# Tuning a nanobody against a Pseudoalteromonas STAS domain protein

A single tryptophan marks this site on the target, a STAS domain-containing protein from Pseudoalteromonas. It sits among hydrophobic and polar residues on two helical stretches and their adjoining loops. The binder is a 126-residue nanobody (VHH).

Target sequence: MIGHGKISCTWQSNILHLNVFGPFNVIGVKSAFEELKKQATICSQDTWYRIDVIDEQTLGCPEVMKIIGQTYVWSLENNCQMIAIVCANRVQLSLLNAFIEKSGLNIRAFTNQEEAIATLHNLSTQRG

Starting nanobody: EVQLQASGGGLVQAGGSLRLSCAASGRTGSIVASAWFRQAPGKEREFVTAIRFFVGYRSYTDSVKGRFTISRDNAKNTVYLEMNSLKPEDTAVYYCATAVRNGGNRLRYEEVYNYWGQGTQVTVSS

Structure prediction before any mutation:
């Protein structure tokens, strides 16, 4: 079975920027998770932030969403201080806000990329 | 209220295996995470592993990675700790614990857990 979906990772300072291209199947989201781990461990900084810019097809079936959630927990347990998710539409925003509330994780969803970036930059400079 | 019963401990030779069980009863629908902690003689109790129920994410302390596996049987309200390649330094009383509130990224800390089992002794001989 062939994996579907991909991510593209770029570091800007201590902020890891993920561009996320759905739709994902289980093989695809597991492969993206391994790529995220690889990219995050290349950075030499002790603390970091993550921003995901997701397309309209990124959010998928319950099993894919569970693994996406596991990528968030992994990041936060490995020195990621906060995750910002830039949604493609308000349906995704509503779904992610429900997920965030239920999980209690340090994640915030946005519909505006500039606002998300500014939020992470402000937090990064406050910590030094 | 949640009650926890830990079992499955015993004496085993180094290199052996054991499986611990933590059966939950009472208001188990409120549980959001379960963990195992252990306390060796003369030492403070330490985090071993946890599982977050909502996303199924498993965390392990470094000394047990690759050897221990936490799992959950939701139908039985039971969490397991499969311990393989046991070493004498794994000798401890193992305690299971449950959280009914989100602990965020702090599930390695005892204070986020609301209910605790009595513990089960694991002894690994050389």
């Amino acid at each position: 079975m062939i994996g579907h979906g991909k991510i593209s990772c770029t570091w800007q300072s201590n902020i890891l920027h993920l561009n996320v291209f759905g739709p994902f199947n289980v093989i695809g989201v597991k492969s993206a998770f391994e790529e995220l781990k690889k990219q995050a461990t290349i950075c030499s900084q002790d603390t970091w932030y993550r921003i995901d810019v997701i397309d309209e097809q990124t959010l998928g079936c319950p099993e894919v969403m569970k693994i996406i959630g596991q990528t968030y927990v992994w990041s936060l347990e490995n020195n990621c201080q906060m995750i910002a998710i830039v949604c493609a539409n308000r349906v995704q925003l509503s779904l992610l806000n429900a997920f965030i509330e239920k999980s209690g994780l340090n994640i915030r969803a946005f519909t505006n990329q500039e606002e998300a970036i500014a939020t992470l930059h402000n937090l990064s400079t406050q910590r030094g | 209220e949640v009650q926890l019963q830990a079992s499955g401990g015993g004496l085993v030779q180094a290199g052996g295996s054991l499986r611990l069980s933590c059966a939950a009863s009472g208001r188990t629908g409120s549980i959001v995470a379960s963990a195992w902690f252990r306390q060796a003689p003369g030492k403070e109790r330490e985090f071993v592993t946890a599982i977050r129920f909502f996303v199924g994410y498993r965390s392990y302390t470094d000394s047990v990675k690759g050897r221990f596996t936490i799992s959950r049987d939701n139908a039985k309200n039971t969490v397991y700790l499969e311990m393989n390649s046991l070493k004498p330094e794994d000798t401890a009383v193992y305690y299971c614990a449950t959280a009914v509130r989100n602990g965020g990224n702090r599930l390695r800390y005892e204070e986020v857990y609301n209910y605790w089992g009595q513990g089960t002794q694991v002894t690994v001989s050389s």

Nothing here is measured: all structures and binding effects are computational predictions. Numbering is sequential along each chain and follows no antibody scheme.

CDR2 supplies most of the starting interface. Its Phe54 lies against target Phe99, Lys102 and Ser103, its Val55 against target Gly69, and its Tyr57 across target Gln70, Val73, Trp74 and Glu77. Binder Arg52 and Ser59 make polar contacts with that glutamate, while Asn102 in CDR3 reaches target Lys102 and Gly104.

Each round is built on and compared with the template, the best design so far. Substitutions are always in the binder.

## Round 1: valine 32 to tyrosine

If valine 32 becomes tyrosine, binding is likely to be poorer. This CDR1 valine has no consistent target contact, and the variant cannot be placed reliably, so the contacts offer no explanation. The template stays.

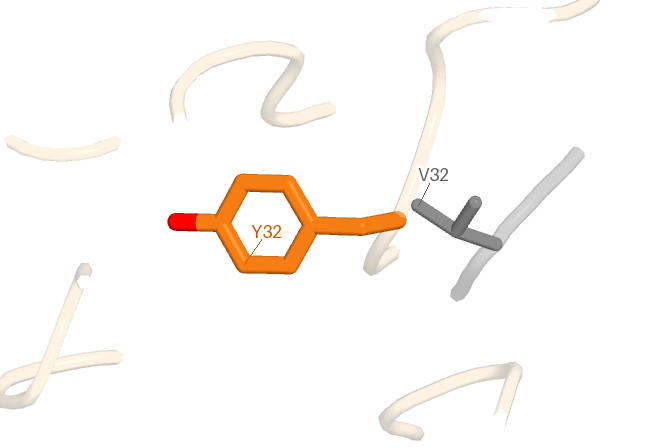
Valine 32 to tyrosine, with the old side chain gray and the new one orange; target residues, blue in the close-ups, are too distant to appear here. Here and below, any dashes link polar atoms that lie close in one sampled model; some don't hold up in repeat predictions, and the text doesn't count them.

## Round 2: asparagine 102 to aspartate

Note that changing asparagine 102 to aspartate is expected to weaken the complex. The asparagine hydrogen-bonds to the backbone of target Lys102 and rests on Gly104, whereas the variant has no dependable pose. A negative charge may be unwelcome near the target's backbone carbonyls and Glu101. Asparagine is kept.

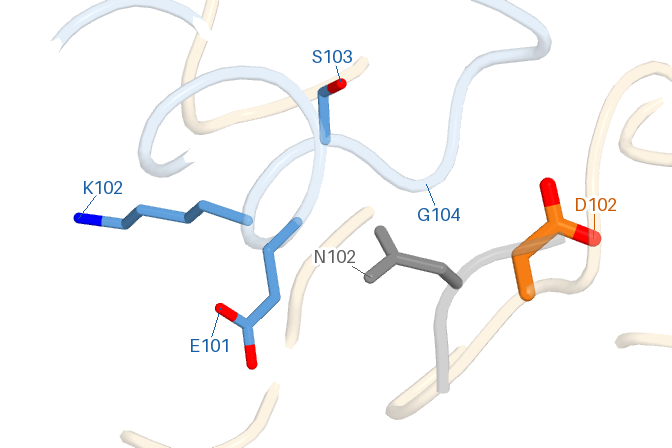
Asparagine 102 to aspartate, overlaid on the template's pose, with target Glu101, Lys102, Ser103 and Gly104.

## Round 3: asparagine 105 to isoleucine

Modeling suggests that, on changing asparagine 105 to isoleucine, the binder gains affinity. This CDR3 asparagine only grazes target Leu76, while isoleucine packs against it, plausibly because a nonpolar side chain is a better partner for leucine.

The pose also shifts. Binder Arg52 trades its salt bridge with target Glu77 for a hydrogen bond to the Ser103 backbone. Binder Tyr57 and Ser59 also lose their hold on Glu77, but binder Arg106 bonds to it through the backbone, and Val55 gains packing on target Gln70. This becomes the template.

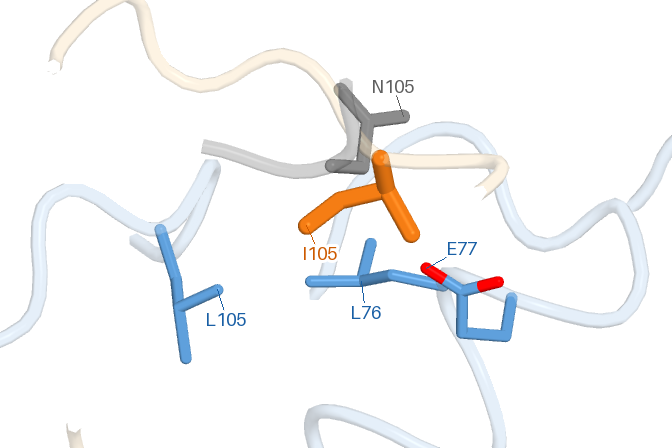
Asparagine 105 to isoleucine, with target Leu76, Glu77 and Leu105.

## Round 4: phenylalanine 54 to leucine

With phenylalanine 54 changed to leucine, the binder appears to fall far short of the template in predicted binding. The CDR2 ring lies against target Phe99, Lys102 and Ser103, and leucine yields no reliable pose. Being hydrophobic is apparently not enough here, and the substitution is dropped.

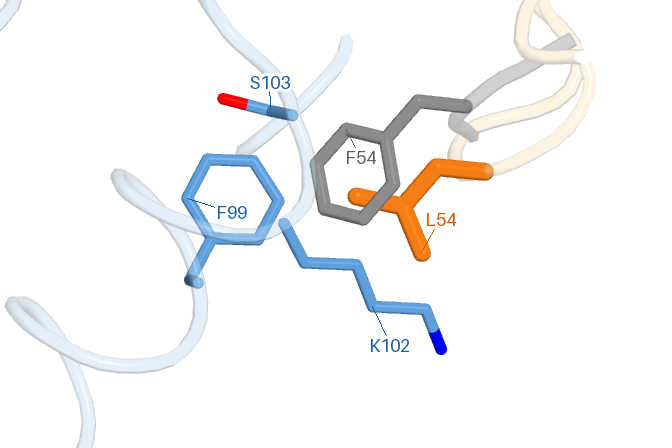
Phenylalanine 54 to leucine, with target Phe99, Lys102 and Ser103.

## Round 5: phenylalanine 54 to tyrosine

The predicted outcome of phenylalanine 54 to tyrosine is a less stable complex. The ring survives, yet the model cannot settle on a pose. The added hydroxyl may lack room or a bonding partner beside target Phe99, Lys102 and Ser103. Phenylalanine stays.

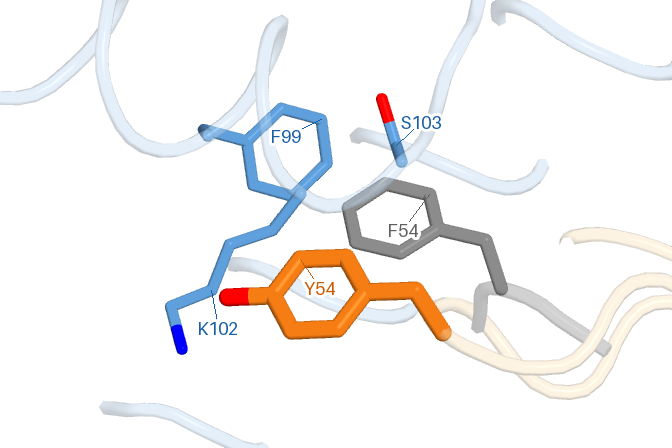
Phenylalanine 54 to tyrosine, with target Phe99, Lys102 and Ser103.

## Round 6: valine 55 to tyrosine

If valine 55 becomes tyrosine, binding is likely to be much poorer. This CDR2 valine nestles among target Lys66, Gly69, Gln70 and Phe99, with a backbone hydrogen bond to Gln70. A helix glycine leaves a shallow hollow, which tyrosine probably overfills, and no trustworthy pose emerges. Valine is kept.

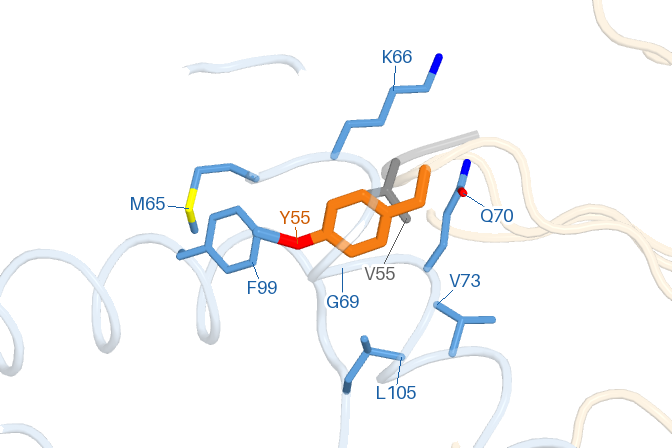
Valine 55 to tyrosine, with target residues including Lys66, Gly69, Gln70 and Phe99.

## Round 7: phenylalanine 54 to valine

Changing phenylalanine 54 to valine is expected to weaken the complex severely. Again the pose is uncertain, and valine is probably too short to cover target Phe99, Lys102 and Ser103. With both aliphatic replacements faring far worse and tyrosine worse, the spot seems to suit a plain aromatic ring. The template stands.

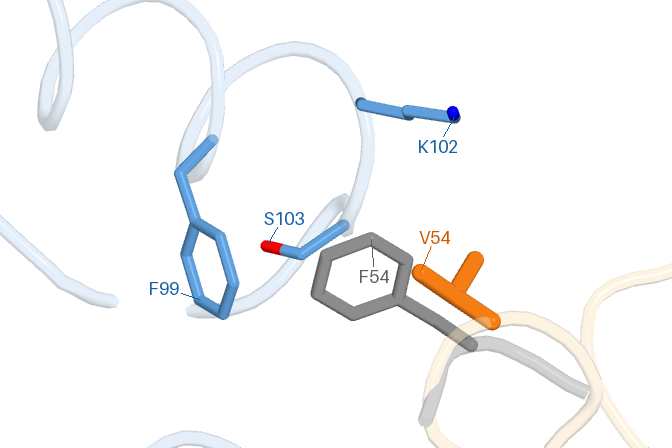
Phenylalanine 54 to valine, overlaid on the template's pose, with target Phe99, Lys102 and Ser103.

## Round 8: arginine 52 to tyrosine

Modeling suggests that changing arginine 52 to tyrosine raises affinity. Both CDR2 side chains pack on target Val73 and Leu105 and hydrogen-bond to the Ser103 backbone. With the salt bridge already gone, a neutral ring with a polar tip plausibly suits these hydrophobic neighbors better than a flexible, charged chain. Binder Tyr57 also regains its packing on target Glu77. Tyr52 is carried forward.

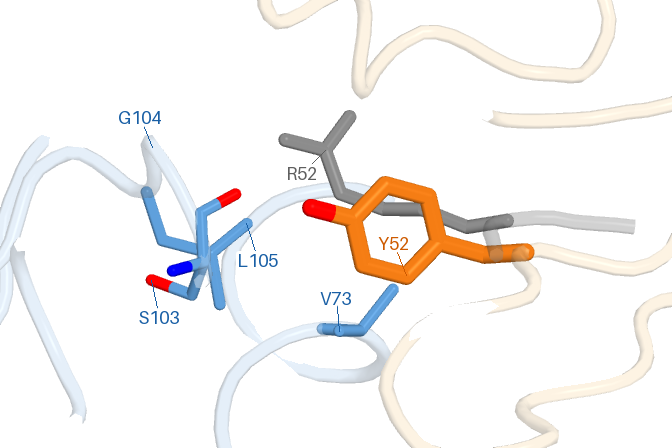
Arginine 52 to tyrosine, with target Val73, Ser103, Gly104 and Leu105.

## Round 9: serine 59 to isoleucine

With serine 59 changed to isoleucine, the binder appears to match the template in predicted binding. Either residue only brushes target Glu77 from this end of CDR2. Binder Val55 gains contact with target Lys66 while Tyr57 loses its packing on Glu77, perhaps an even trade. Serine stays.

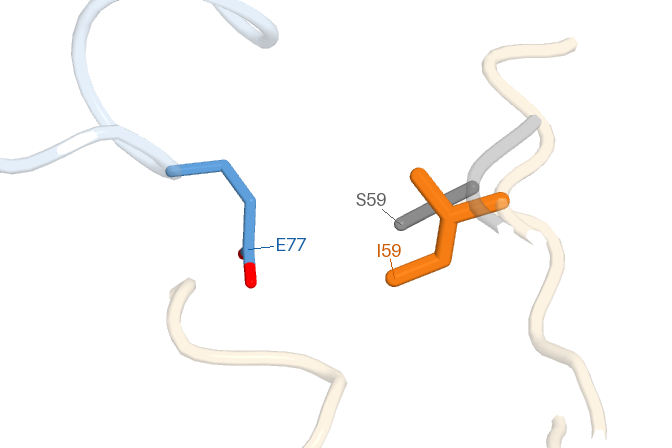
Serine 59 to isoleucine, with target Glu77.

## Round 10: valine 32 to tyrosine

The predicted outcome of valine 32 to tyrosine, now alongside Ile105 and Tyr52, is a more stable complex. Neither residue makes lasting target contact, so the effect is presumably indirect. Binder Ile105 gains packing on target Val73, while binder Leu107 loses it on Glu77.

The contacts do not show why this reverses round 1, but a substitution's effect can evidently depend on the rest of the binder. Tyr32 joins the template.

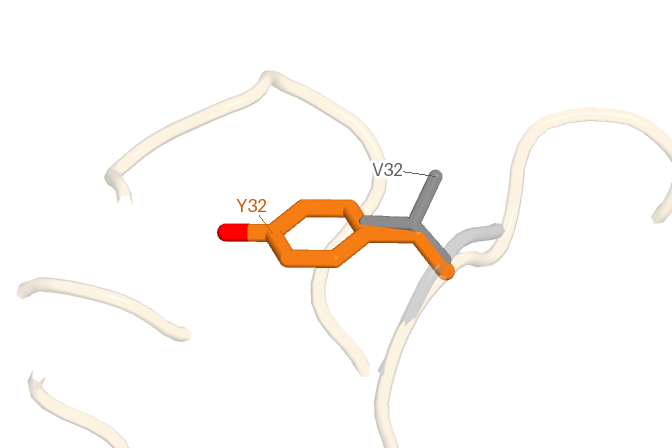
Valine 32 to tyrosine, with no target residue near enough to draw.

## Round 11: tyrosine 52 to isoleucine

If tyrosine 52 becomes isoleucine, binding is likely to be poorer. Isoleucine still packs on target Val73 but loses the hydrogen bond to the Ser103 backbone. Binder Asn102 picks up a bond there, while binder Ile105 slips off Val73. Position 52 seems to need reach and a polar tip, which arginine and tyrosine both offer. Tyrosine is kept.

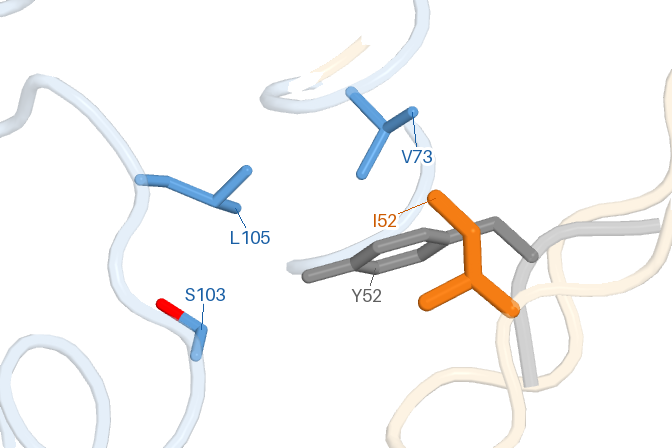
Tyrosine 52 to isoleucine, with target Val73, Ser103 and Leu105.

## Round 12: tyrosine 57 to aspartate

Note that changing tyrosine 57 to aspartate is expected to weaken the complex greatly. This CDR2 tyrosine spans target Gln70, Val73, Trp74 and Glu77, and hydrogen-bonds to Glu77. The variant has no convincing pose, probably because aspartate gives up that broad cover, and its charge may also repel the glutamate. The template stays.

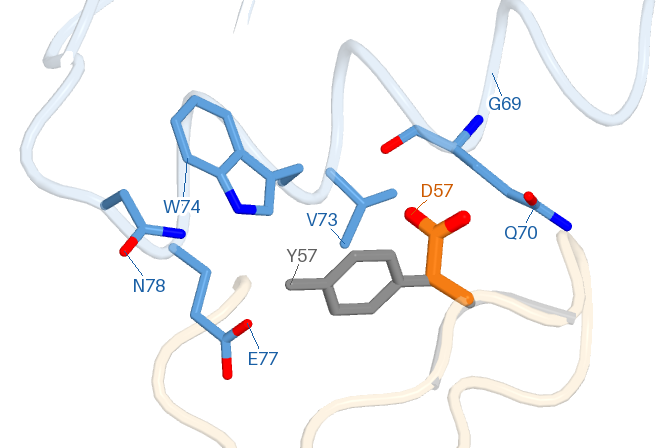
Tyrosine 57 to aspartate, overlaid on the template's pose, with target residues including Gln70, Val73, Trp74 and Glu77.

## Round 13: glycine 56 to leucine

Modeling suggests that, on changing glycine 56 to leucine, the binder retains its affinity. Both residues merely skim target Lys66 and Gln70, so this CDR2 position seems to have spare room but little to pack against. Binder Tyr52 regains contact with target Leu105, without a net benefit. Leucine is not adopted.

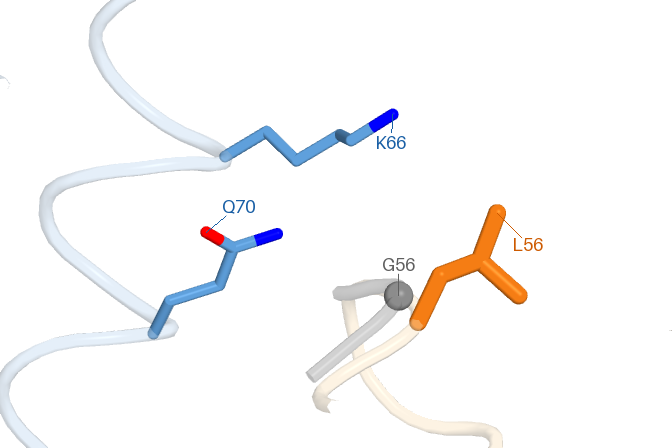
Glycine 56 to leucine, with target Lys66 and Gln70.

## Round 14: isoleucine 105 to methionine and arginine 108 to tyrosine

With isoleucine 105 changed to methionine and arginine 108 to tyrosine, the binder appears to trail the template in predicted binding. Methionine keeps the packing on target Val73, Leu76 and Leu105 but loses Glu77. Tyr108 hydrogen-bonds to the backbone of Glu77, a residue the arginine hardly reaches, and binder Leu107 gains packing and a backbone bond there too.

These contacts do not explain the decline, and neither CDR3 substitution can be blamed alone. Both are dropped.

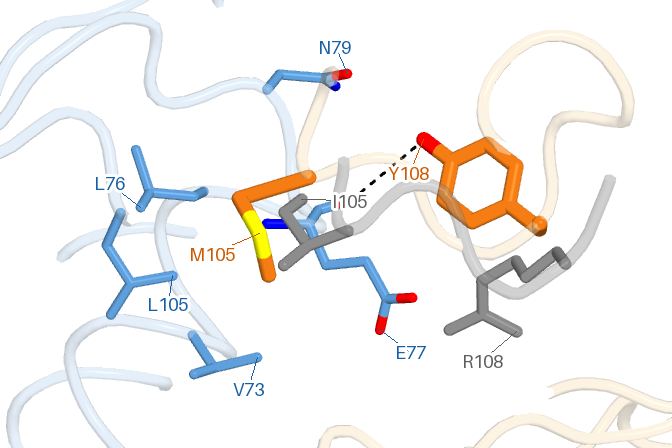
Isoleucine 105 to methionine and arginine 108 to tyrosine, with target Val73, Leu76, Glu77, Asn79 and Leu105.

## Round 15: tyrosine 57 to methionine

The predicted outcome of tyrosine 57 to methionine is a far less stable complex. Like aspartate, methionine gives no credible pose, so charge cannot be the whole story. The likely common loss is the flat ring across target Gln70, Val73 and Trp74, together with the hydrogen bond to Glu77. Tyrosine stays.

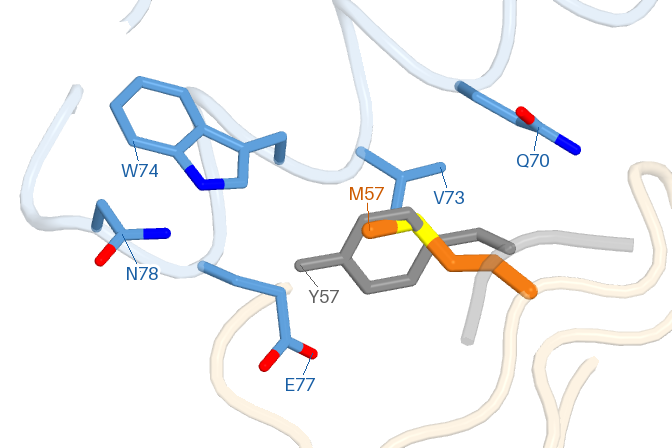
Tyrosine 57 to methionine, with target Gln70, Val73, Trp74, Glu77 and Asn78.

## Round 16: glycine 56 to aspartate and isoleucine 105 to valine

If glycine 56 becomes aspartate and isoleucine 105 becomes valine, binding is likely to be better. Asp56 forms a backbone hydrogen bond to target Gln70, which glycine only skims. Val105 loses contact with Glu77 but keeps target Val73, Leu76 and Leu105.

The new bond may steady CDR2, and valine may fit its patch more neatly, but neither substitution is tested alone. Both enter the template.

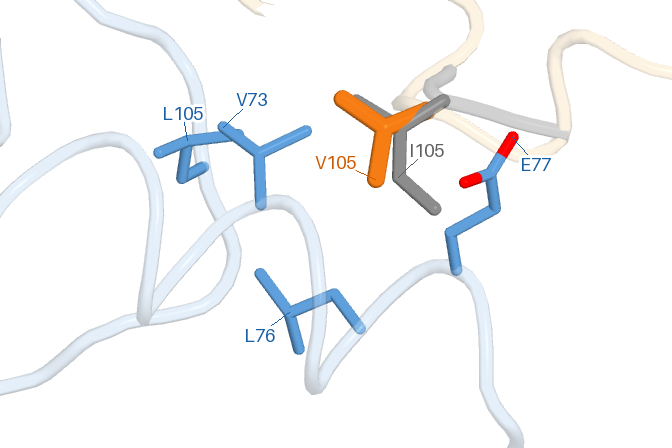
Isoleucine 105 to valine, with target Val73, Leu76, Glu77 and Leu105.

## Round 17: asparagine 102 to serine

Changing asparagine 102 to serine is expected to leave the complex about as stable as before. The asparagine now rests on target Gly104 and hydrogen-bonds to its backbone, while serine makes no lasting contact. That interaction thus seems dispensable, hinting that aspartate's trouble in round 2 is its charge, though the templates differ. Asparagine stays.

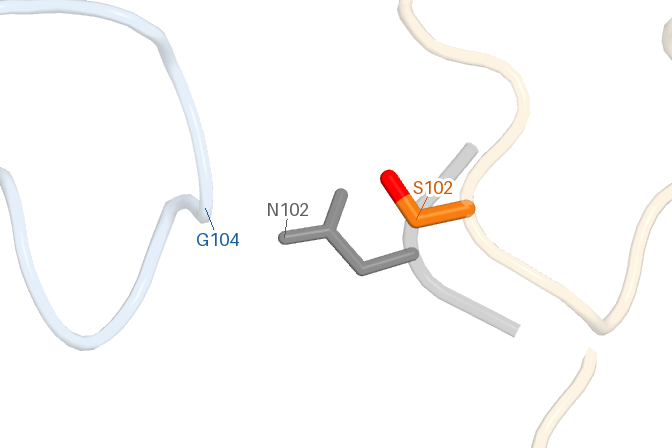
Asparagine 102 to serine, with target Gly104.

## The resulting design

The best design comes from round 16 and carries Tyr32, Tyr52, Asp56 and Val105. It is predicted to bind far better than the starting nanobody, with a confidently modeled interface.

Final nanobody: EVQLQASGGGLVQAGGSLRLSCAASGRTGSIYASAWFRQAPGKEREFVTAIYFFVDYRSYTDSVKGRFTISRDNAKNTVYLEMNSLKPEDTAVYYCATAVRNGGVRLRYEEVYNYWGQGTQVTVSS

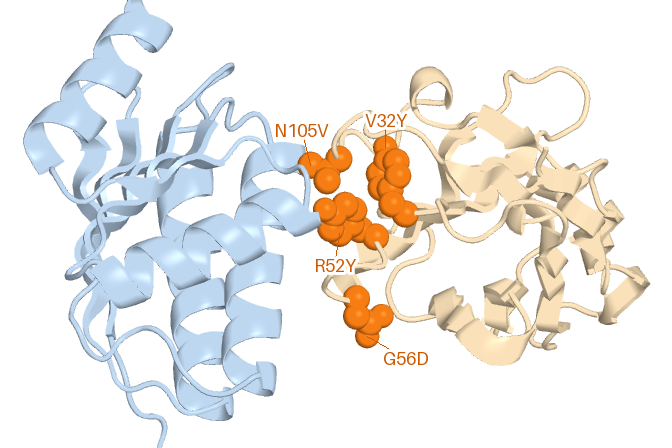
The whole final complex, with the target pale blue, the binder pale orange and side chains that differ from the start as orange spheres.

## What this target wants from a binder

The predictions favor an interface carried by CDR2. They call for phenylalanine at binder position 54 against target Phe99, Lys102 and Ser103, a compact valine at 55 over target Gly69, and tyrosine at 57 across target Gln70, Val73, Trp74 and Glu77. Tyrosine also does best at 52, packing on target Val73 and Leu105 while bonding to the Ser103 backbone.

In CDR3, they favor a branched hydrophobic residue at binder position 105, facing target Val73, Leu76 and Leu105. Valine there is supported only together with Asp56, and Tyr32 helps only in the later background. Binder positions 56, 59 and 102 tolerate some change.

The predictions argue against losing the rings at 54 or 57, adding a hydroxyl at 54, putting a bulky ring at 55, placing a short nonpolar residue at 52, or introducing a negative charge at 102.